# Nanobody changes at a glycosyltransferase surface

The target is a glycosyltransferase, or possibly one domain of it. Its site combines a short strand, neighbouring loops and a largely hydrophobic helical surface.

Target sequence: MKSVLFALDGVLRDAQGEPIKDNIALARALYCAGHDVLVTGPRDAYEWLRKHDVTFDDLLAGRHITLDATKLMFAVVNDEIIAHALKCAGVHTWRYENA

Starting nanobody: EVQLVESGGGLVQPGGSLRLSCAASGRNLNLPTMAWYRQAPGKGRELVAGITILGITDYADSVKGRFTISRDNAKNTLYLQMNSLRPEDTAVYYCAATNIFSLDYPDFAREIFEYWGQGTLVTVSS

Computed backbone of the complex, before any changes:
């Protein structure tokens, strides 16, 4: 079983802090299909995720987060540096750009 | 499982050059992180240079400008070109690789490496 990685900022919530409903629905659909849903974000993101009923298995917060590339199916991120790291690791990466 | 085999070590005079190779074989050879480490007699292993699958590199200060790490992803081979060799470069050189990566900047810390070769000896002496 492989995991799917979602960034919080720029993917699940916009710059105004509002939910991006299509991506939240995608995360739920992947969870219901049996995949682990991982979210990266700030340490205090848990309350926001619960408030907006985001379905996820784990919140990865802090610095120096390490991952096993063989366990990731794909990732959806907004940040250019994070996207580059994932691509360097050979992870299928969608850079979601929501203005 | 991944197997790493180093070659190219030997005896060389100060100021000389050597090129080390590391052939990777096995399954899932899309390795995001590879590195060369070295261990001098009586000392711990230390990072020499690291490289990602997209070619992002980092070097120990002691080898910058003299050593060049590279990789050929089609041949699954890691290289270390060592120029201007010094007696303090004398060590067993190890190839290392892992499927682990960092979300920030490339991380080449010893602890992330899953696979290690048996090493190749480089002796720099008159």
């Amino acid at each position: 079983m492989k995991s799917v990685l979602f960034a919080l900022d720029g993917v699940l919530r916009d710059a105004q802090g509002e939910p991006i409903k299509d991506n939240i629905a995608l995360a739920r659909a992947l969870y219901c299909a049996g995949h682990d849903v991982l979210v990266t974000g700030p340490r205090d993101a848990y309350e926001w995720l619960r408030k907006h009923d985001v379905t996820f298995d784990d919140l990865l917060a802090g610095r120096h987060i390490t991952l096993d590339a063989t366990k990731l199916m794909f990732a959806v991120v907004n940040d250019e540096i994070i996207a580059h790291a994932l691509k360097c690791a050979g992870v299928h990466t969608w850079r979601y750009e929501n203005a | 499982e991944v197997q790493l085999v180093e070659s190219g070590g030997g005896l060389v005079q100060p100021g000389g050059s050597l090129r080390l190779s590391c052939a990777a074989s096995g399954r899932n050879l899309n390795l995001p992180t590879m590195a060369w480490y070295r261990q001098a007699p009586g000392k711990g292993r230390e990072l020499v240079a690291g490289i990602t699958i997209l070619g992002i590199t980092d070097y120990a200060d002691s080898v910058k400008g003299r050593f060049t790490i590279s990789r050929d992803n089609a041949k699954n081979t890691l290289y270390l070109q060592m120029n201007s060799l010094r007696p303090e470069d004398t060590a067993v050189y190890y190839c290392a690789a892992t499927n682990i990566f960092s979300l920030d900047y490339p991380d080449f810390a010893r602890e992330i490496f899953e696979y290690w070769g048996q090493g190749t000896l480089v002796t720099v002496s008159s």

All structures here are predicted, and every binding outcome is computed from them rather than measured. Numbering runs sequentially along each chain, without an antibody scheme. Residues belong to the binder unless marked as the target's.

Initially, N99, F101 and L103 in CDR3 form backbone hydrogen bonds with target A69, L67 and I65, respectively. CDR1 and CDR2 meet the target helix at K87, C88 and A89. Each mutant is compared with the parent sequence, the best design so far.

## Mutant 1

Q: Is I100→K + L103→I predicted to bind better or worse than the parent sequence?

A: Worse. In the parent, I100 rests against target D68, and L103 against target I65, L67 and L86. The mutant cannot be placed reliably, so there is no evidence of a lysine–aspartate salt bridge, and either change could be responsible.

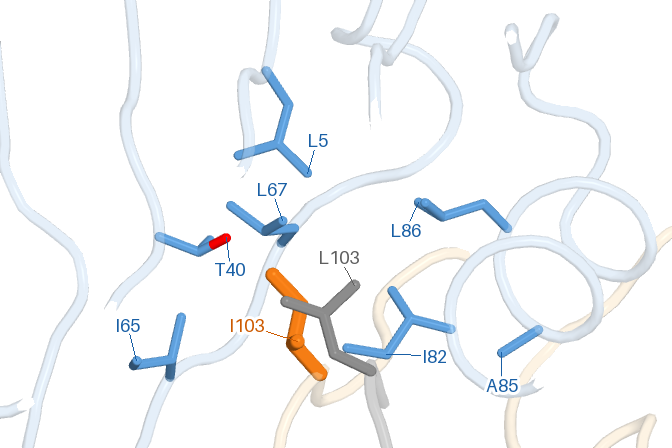
L103→I, with the old side chain gray, the new one orange, and target residues including I65, L67 and L86 blue. Only one of the repeated predictions is pictured each time, with dashes for its possible hydrogen bonds; the text follows the consensus of the predictions, so the two can differ.

## Mutant 2

Q: Does L103→A leave predicted binding unchanged?

A: No, it falls sharply, and no dependable complex emerges. Alanine can still make backbone hydrogen bonds, but its methyl group is probably too short to fill leucine's place among target I65, L67 and L86.

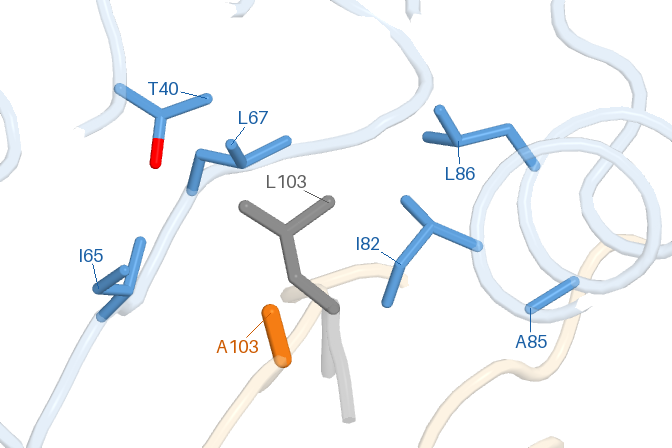
L103→A beside target I65, L67, I82 and L86.

## Mutant 3

Q: Is D104→K harmful or helpful?

A: Harmful, according to the prediction. D104 lies against target H64 and hydrogen-bonds to its backbone, while the mutant's placement is uncertain. A long, positive side chain may be unable to reproduce the short aspartate's fit.

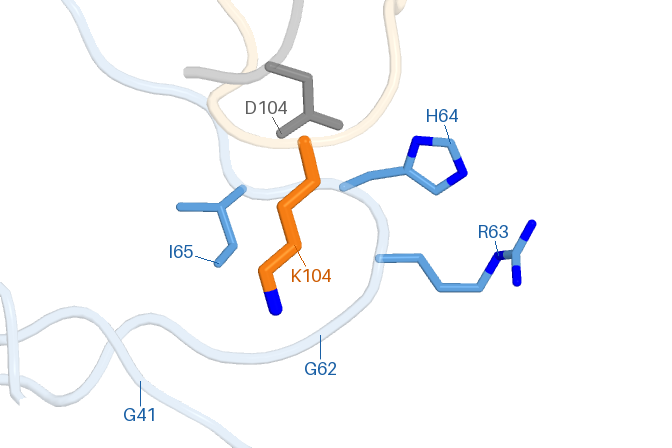
D104→K near target R63, H64 and I65.

## Mutant 4

Q: Is predicted binding diminished by P32→V + I100→N + F101→Y + L103→S?

A: Yes, greatly. In the parent, P32 meets target A89, I100 meets target D68, and F101 and L103 cover the hydrophobic patch around target L67 and L86. The mutant has no trustworthy binding geometry. Added polarity plausibly suits that patch poorly, though no change is isolated.

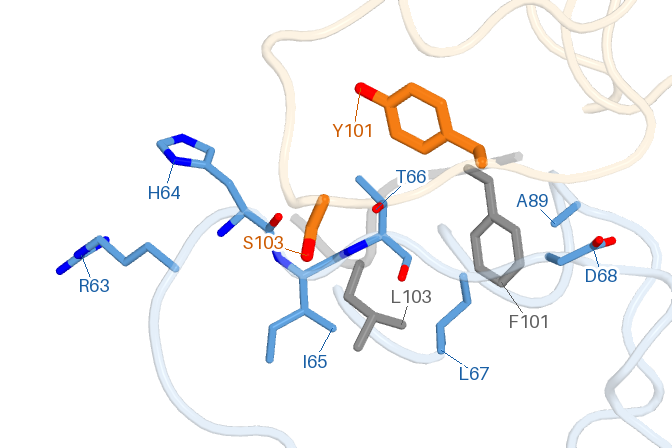
F101→Y + L103→S, laid onto the parent's pose, near target I65, L67 and A89.

## Mutant 5

Q: Should N99→H be expected to bind better or worse than the parent sequence?

A: Better; predicted binding improves. Histidine keeps asparagine's backbone hydrogen bond to target A69 and its contact with target T70, so the contacts do not explain the gain. N99→H is carried forward.

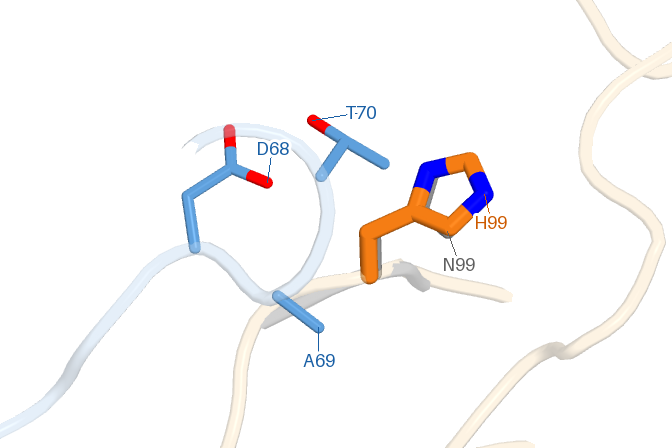
N99→H beside target D68, A69 and T70.

## Mutant 6

Q: Does N30→L + T33→N + I53→L + E114→Q leave modelled binding unchanged?

A: No, it rises. In CDR1, N30 only grazes target A89 and G90, whereas L30 settles against target A69 and T70. Position 53 in CDR2 shifts from target C88 to A89. Q114 makes no lasting contact but removes a negative charge near target D68, and position 33 has no steady contact before or after.

N28, P32 and I100 also gain contacts with target T70, A69 and L67, respectively. Better packing and less repulsion may both contribute. All four changes join the parent sequence.

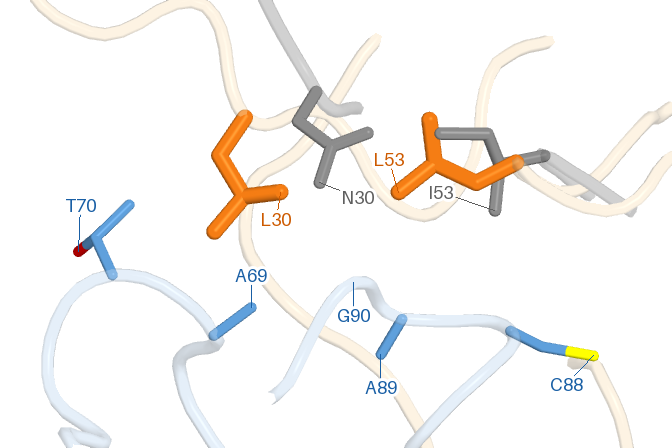
I53→L + N30→L near target A69, T70, C88 and A89.

## Mutant 7

Q: Does L53→I + F101→V harm or help predicted binding?

A: It harms it severely. The F101 ring reaches target L67, A69, L72, L86, A89 and V91. Valine keeps the backbone bond to target L67 but nestles only against target A85, probably leaving the patch underfilled. Position 53 moves back from target A89 to C88, L30 trades target A69 and T70 for A89, and N28 loses target T70.

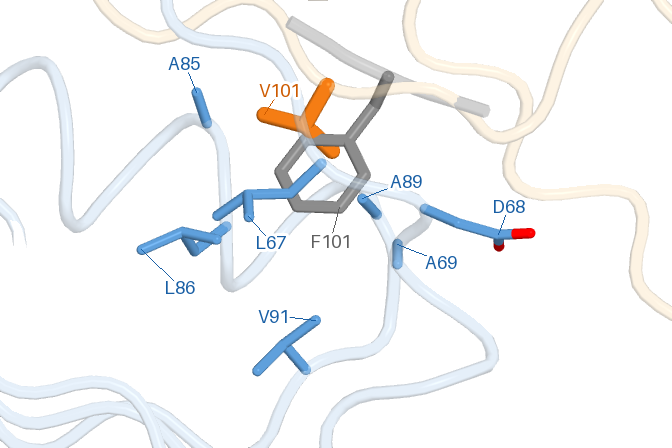
F101→V among target L67, A85, L86, A89 and V91.

## Mutant 8

Q: Is computed binding diminished by N28→S + L53→P?

A: Yes, by a wide margin. Serine loses N28's contact with target T70. Proline gives up L53's contact with target A89 and merely brushes target C88. P32 also loses target A69 and A89, suggesting that the disturbance spreads beyond the changed residues.

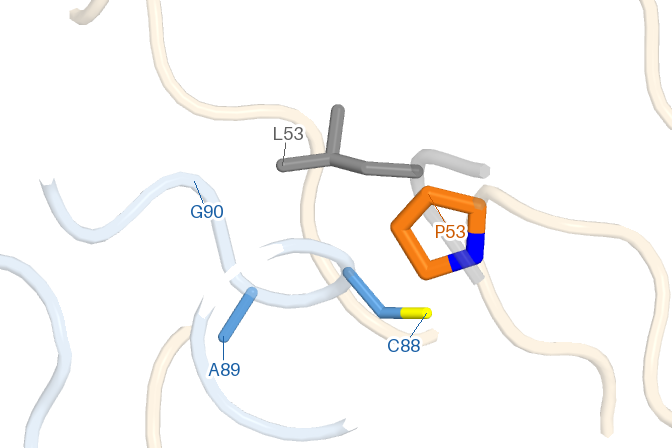
L53→P beside target C88, A89 and G90.

## Mutant 9

Q: Is F101→V alone predicted to bind better or worse than the parent sequence?

A: Far worse, with no reliable docking. This change is therefore damaging even without L53→I. A small, branched side chain presumably cannot span target L67, L72, L86 and V91 as the aromatic ring does.

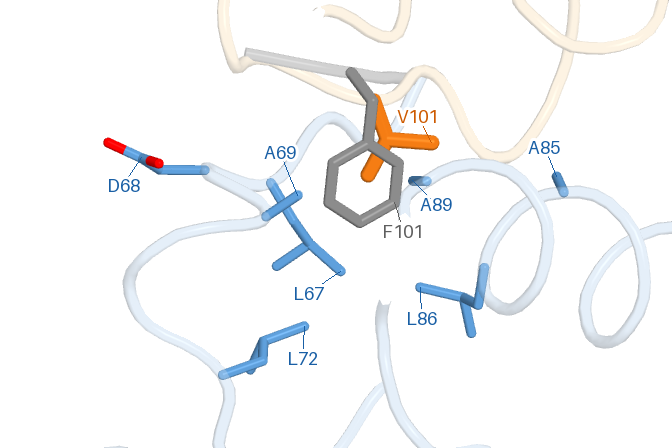
F101→V near target L67, A69, L72 and L86.

## Mutant 10

Q: Does predicted binding stay the same with L54→I + L103→F?

A: No, it drops steeply. In the parent, L54 lies against target K87 and C88, and L103 against target I65, L67 and L86. The new contacts cannot be established. Both replacements are hydrophobic, so shape or size is the likely problem, at either position.

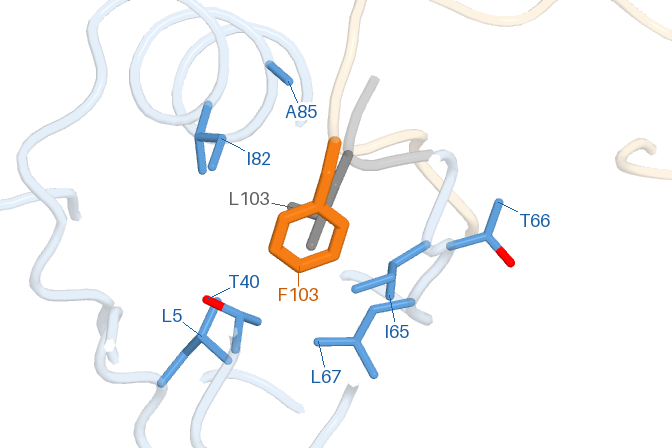
L103→F among target L5, I65, L67 and I82.

## Mutant 11

Q: Is N28→D + L30→N + I100→R + D107→N harmful or helpful?

A: Harmful, in the model. D28 retains the contact with target T70, but N30 leaves target A69 and T70 and only skims A89. R100 has faint contact with target T66, L67 and D68, where isoleucine fits against the latter two. N107 loses a marginal contact with target H64. Lost packing seems to outweigh a new hydrogen bond from S102 to target T66.

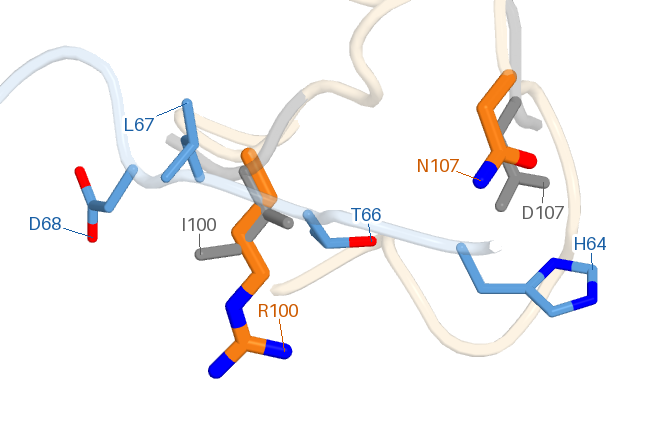
I100→R + D107→N near target H64, T66, L67 and D68.

## Mutant 12

Q: Does S102→M diminish expected binding?

A: Yes, drastically. S102 only lightly touches target I65, T66 and A85, yet the mutant finds no convincing placement. Between F101 and L103, a long side chain may crowd the target strand or distort the binder's loop.

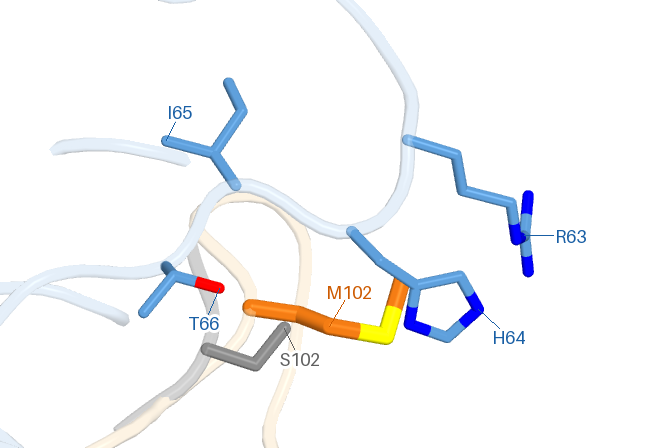
S102→M beside target H64, I65 and T66.

## Mutant 13

Q: Would L30→N + S102→D bind better or worse than the parent sequence?

A: Worse; predicted binding drops. D102 improves on serine's faint contacts, hydrogen-bonding to target H64 and pressing against target H64 and T66. However, N30 again loses target A69 and T70, and I100 loses target L67. The new polar contact apparently fails to repay those losses.

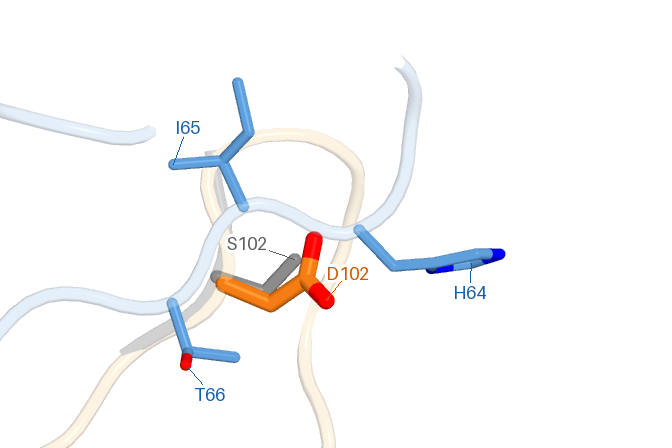
S102→D beside target H64, I65 and T66.

## Mutant 14

Q: Does L53→I alone leave computed binding unchanged?

A: No, it goes down. Leucine meets target A89, while isoleucine meets both target C88 and A89, so lost contacts are not the explanation. Branching next to the backbone may fit less comfortably here.

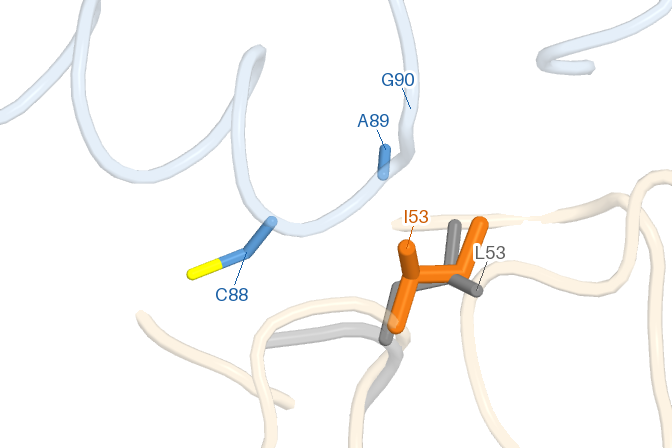
L53→I near target C88, A89 and G90.

## Mutant 15

Q: Is Y105→W + I112→L predicted to be harmful or helpful?

A: Helpful. Y105 has no stable target contact, whereas tryptophan, with its broad ring and NH donor, lies against target H64 and hydrogen-bonds to it. L53, L103 and D104 gain packing with target C88, L5 and H64, respectively. Position 112 makes no consistent contact either way, so W105 is the likelier contributor, but it is not tested alone. Both changes are carried forward.

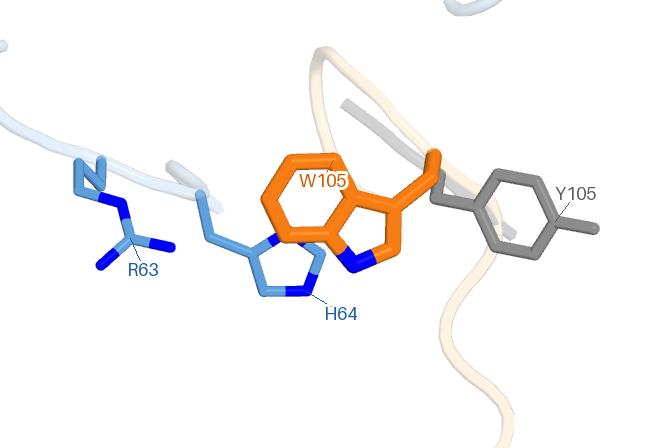
Y105→W beside target R63 and H64.

## Mutant 16

Q: Is modelled binding diminished by I100→R alone?

A: Yes. Isoleucine's snug contact with target L67 and D68 becomes a glancing one along target T66 to D68. The packing just gained by L53, L103 and D104 disappears, although I56 now reaches target H84. Fit appears to matter more here than offering target D68 an opposite charge.

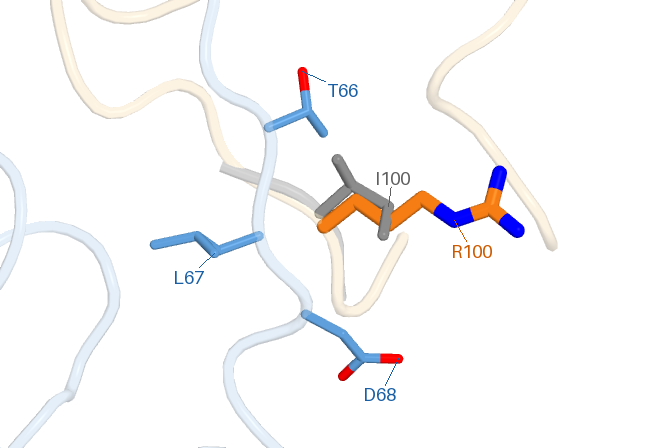
I100→R beside target T66, L67 and D68.

## Mutant 17

Q: Is P32→S + L53→G + F101→L + D104→K expected to bind better or worse than the parent sequence?

A: Far worse. In the parent, P32 meets target A69 and A89, L53 meets target C88, F101 fills the hydrophobic patch, and D104 hydrogen-bonds to target H64. The mutant's arrangement is unresolved. Reduced hydrophobic surface may compound the charge reversal already seen in mutant 3.

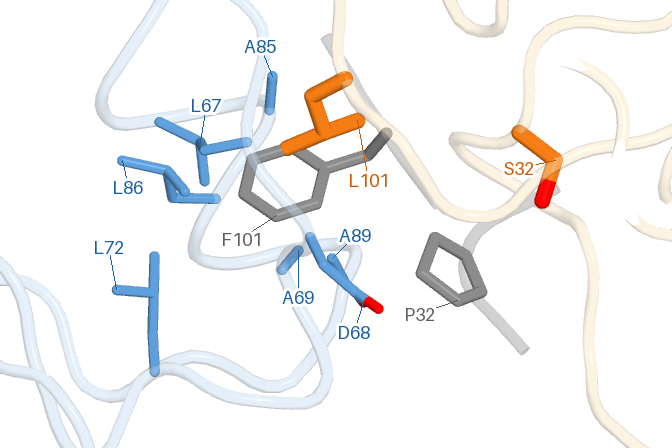
F101→L + P32→S near target L67, A69, L86 and A89.

## The resulting design

Mutant 15 is the best overall, carrying N30→L + T33→N + I53→L + N99→H + Y105→W + I112→L + E114→Q. Its predicted binding is far better than the starting design's, with moderate confidence in the modelled interface.

Final sequence: EVQLVESGGGLVQPGGSLRLSCAASGRNLLLPNMAWYRQAPGKGRELVAGITLLGITDYADSVKGRFTISRDNAKNTLYLQMNSLRPEDTAVYYCAATHIFSLDWPDFARELFQYWGQGTLVTVSS

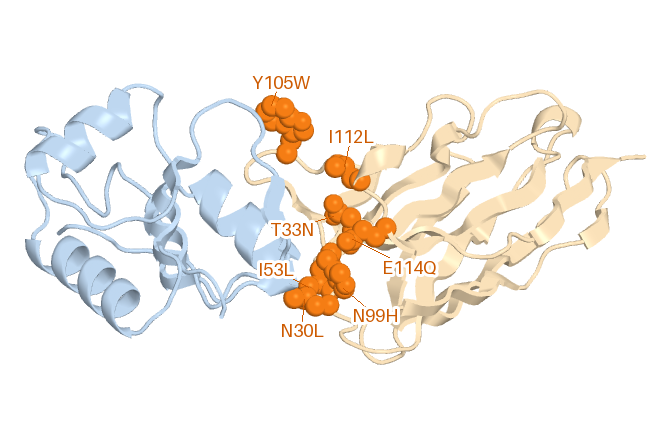
The final complex, with the target pale blue, the binder pale orange, and side chains that differ from the start as orange spheres.

## What this target wants

The predictions favor a CDR3 backbone paired with target I65, L67 and A69, with phenylalanine at 101 and leucine at 103 filling the hydrophobic patch. Alongside them, they prefer histidine at 99, isoleucine at 100 and a small serine at 102. D104, W105 and D107 supply hydrogen bonds to target H64. On the flanks, N28, L30 and P32 cover target A69 and T70, while leucines at 53 and 54 meet the helix around target C88.

The predictions disfavor shrinking 101 or 103, placing a positive charge at 100 or 104, and putting methionine at 102. Even isoleucine for leucine at 53 carries a predicted cost, so side-chain shape deserves as much attention as hydrophobicity.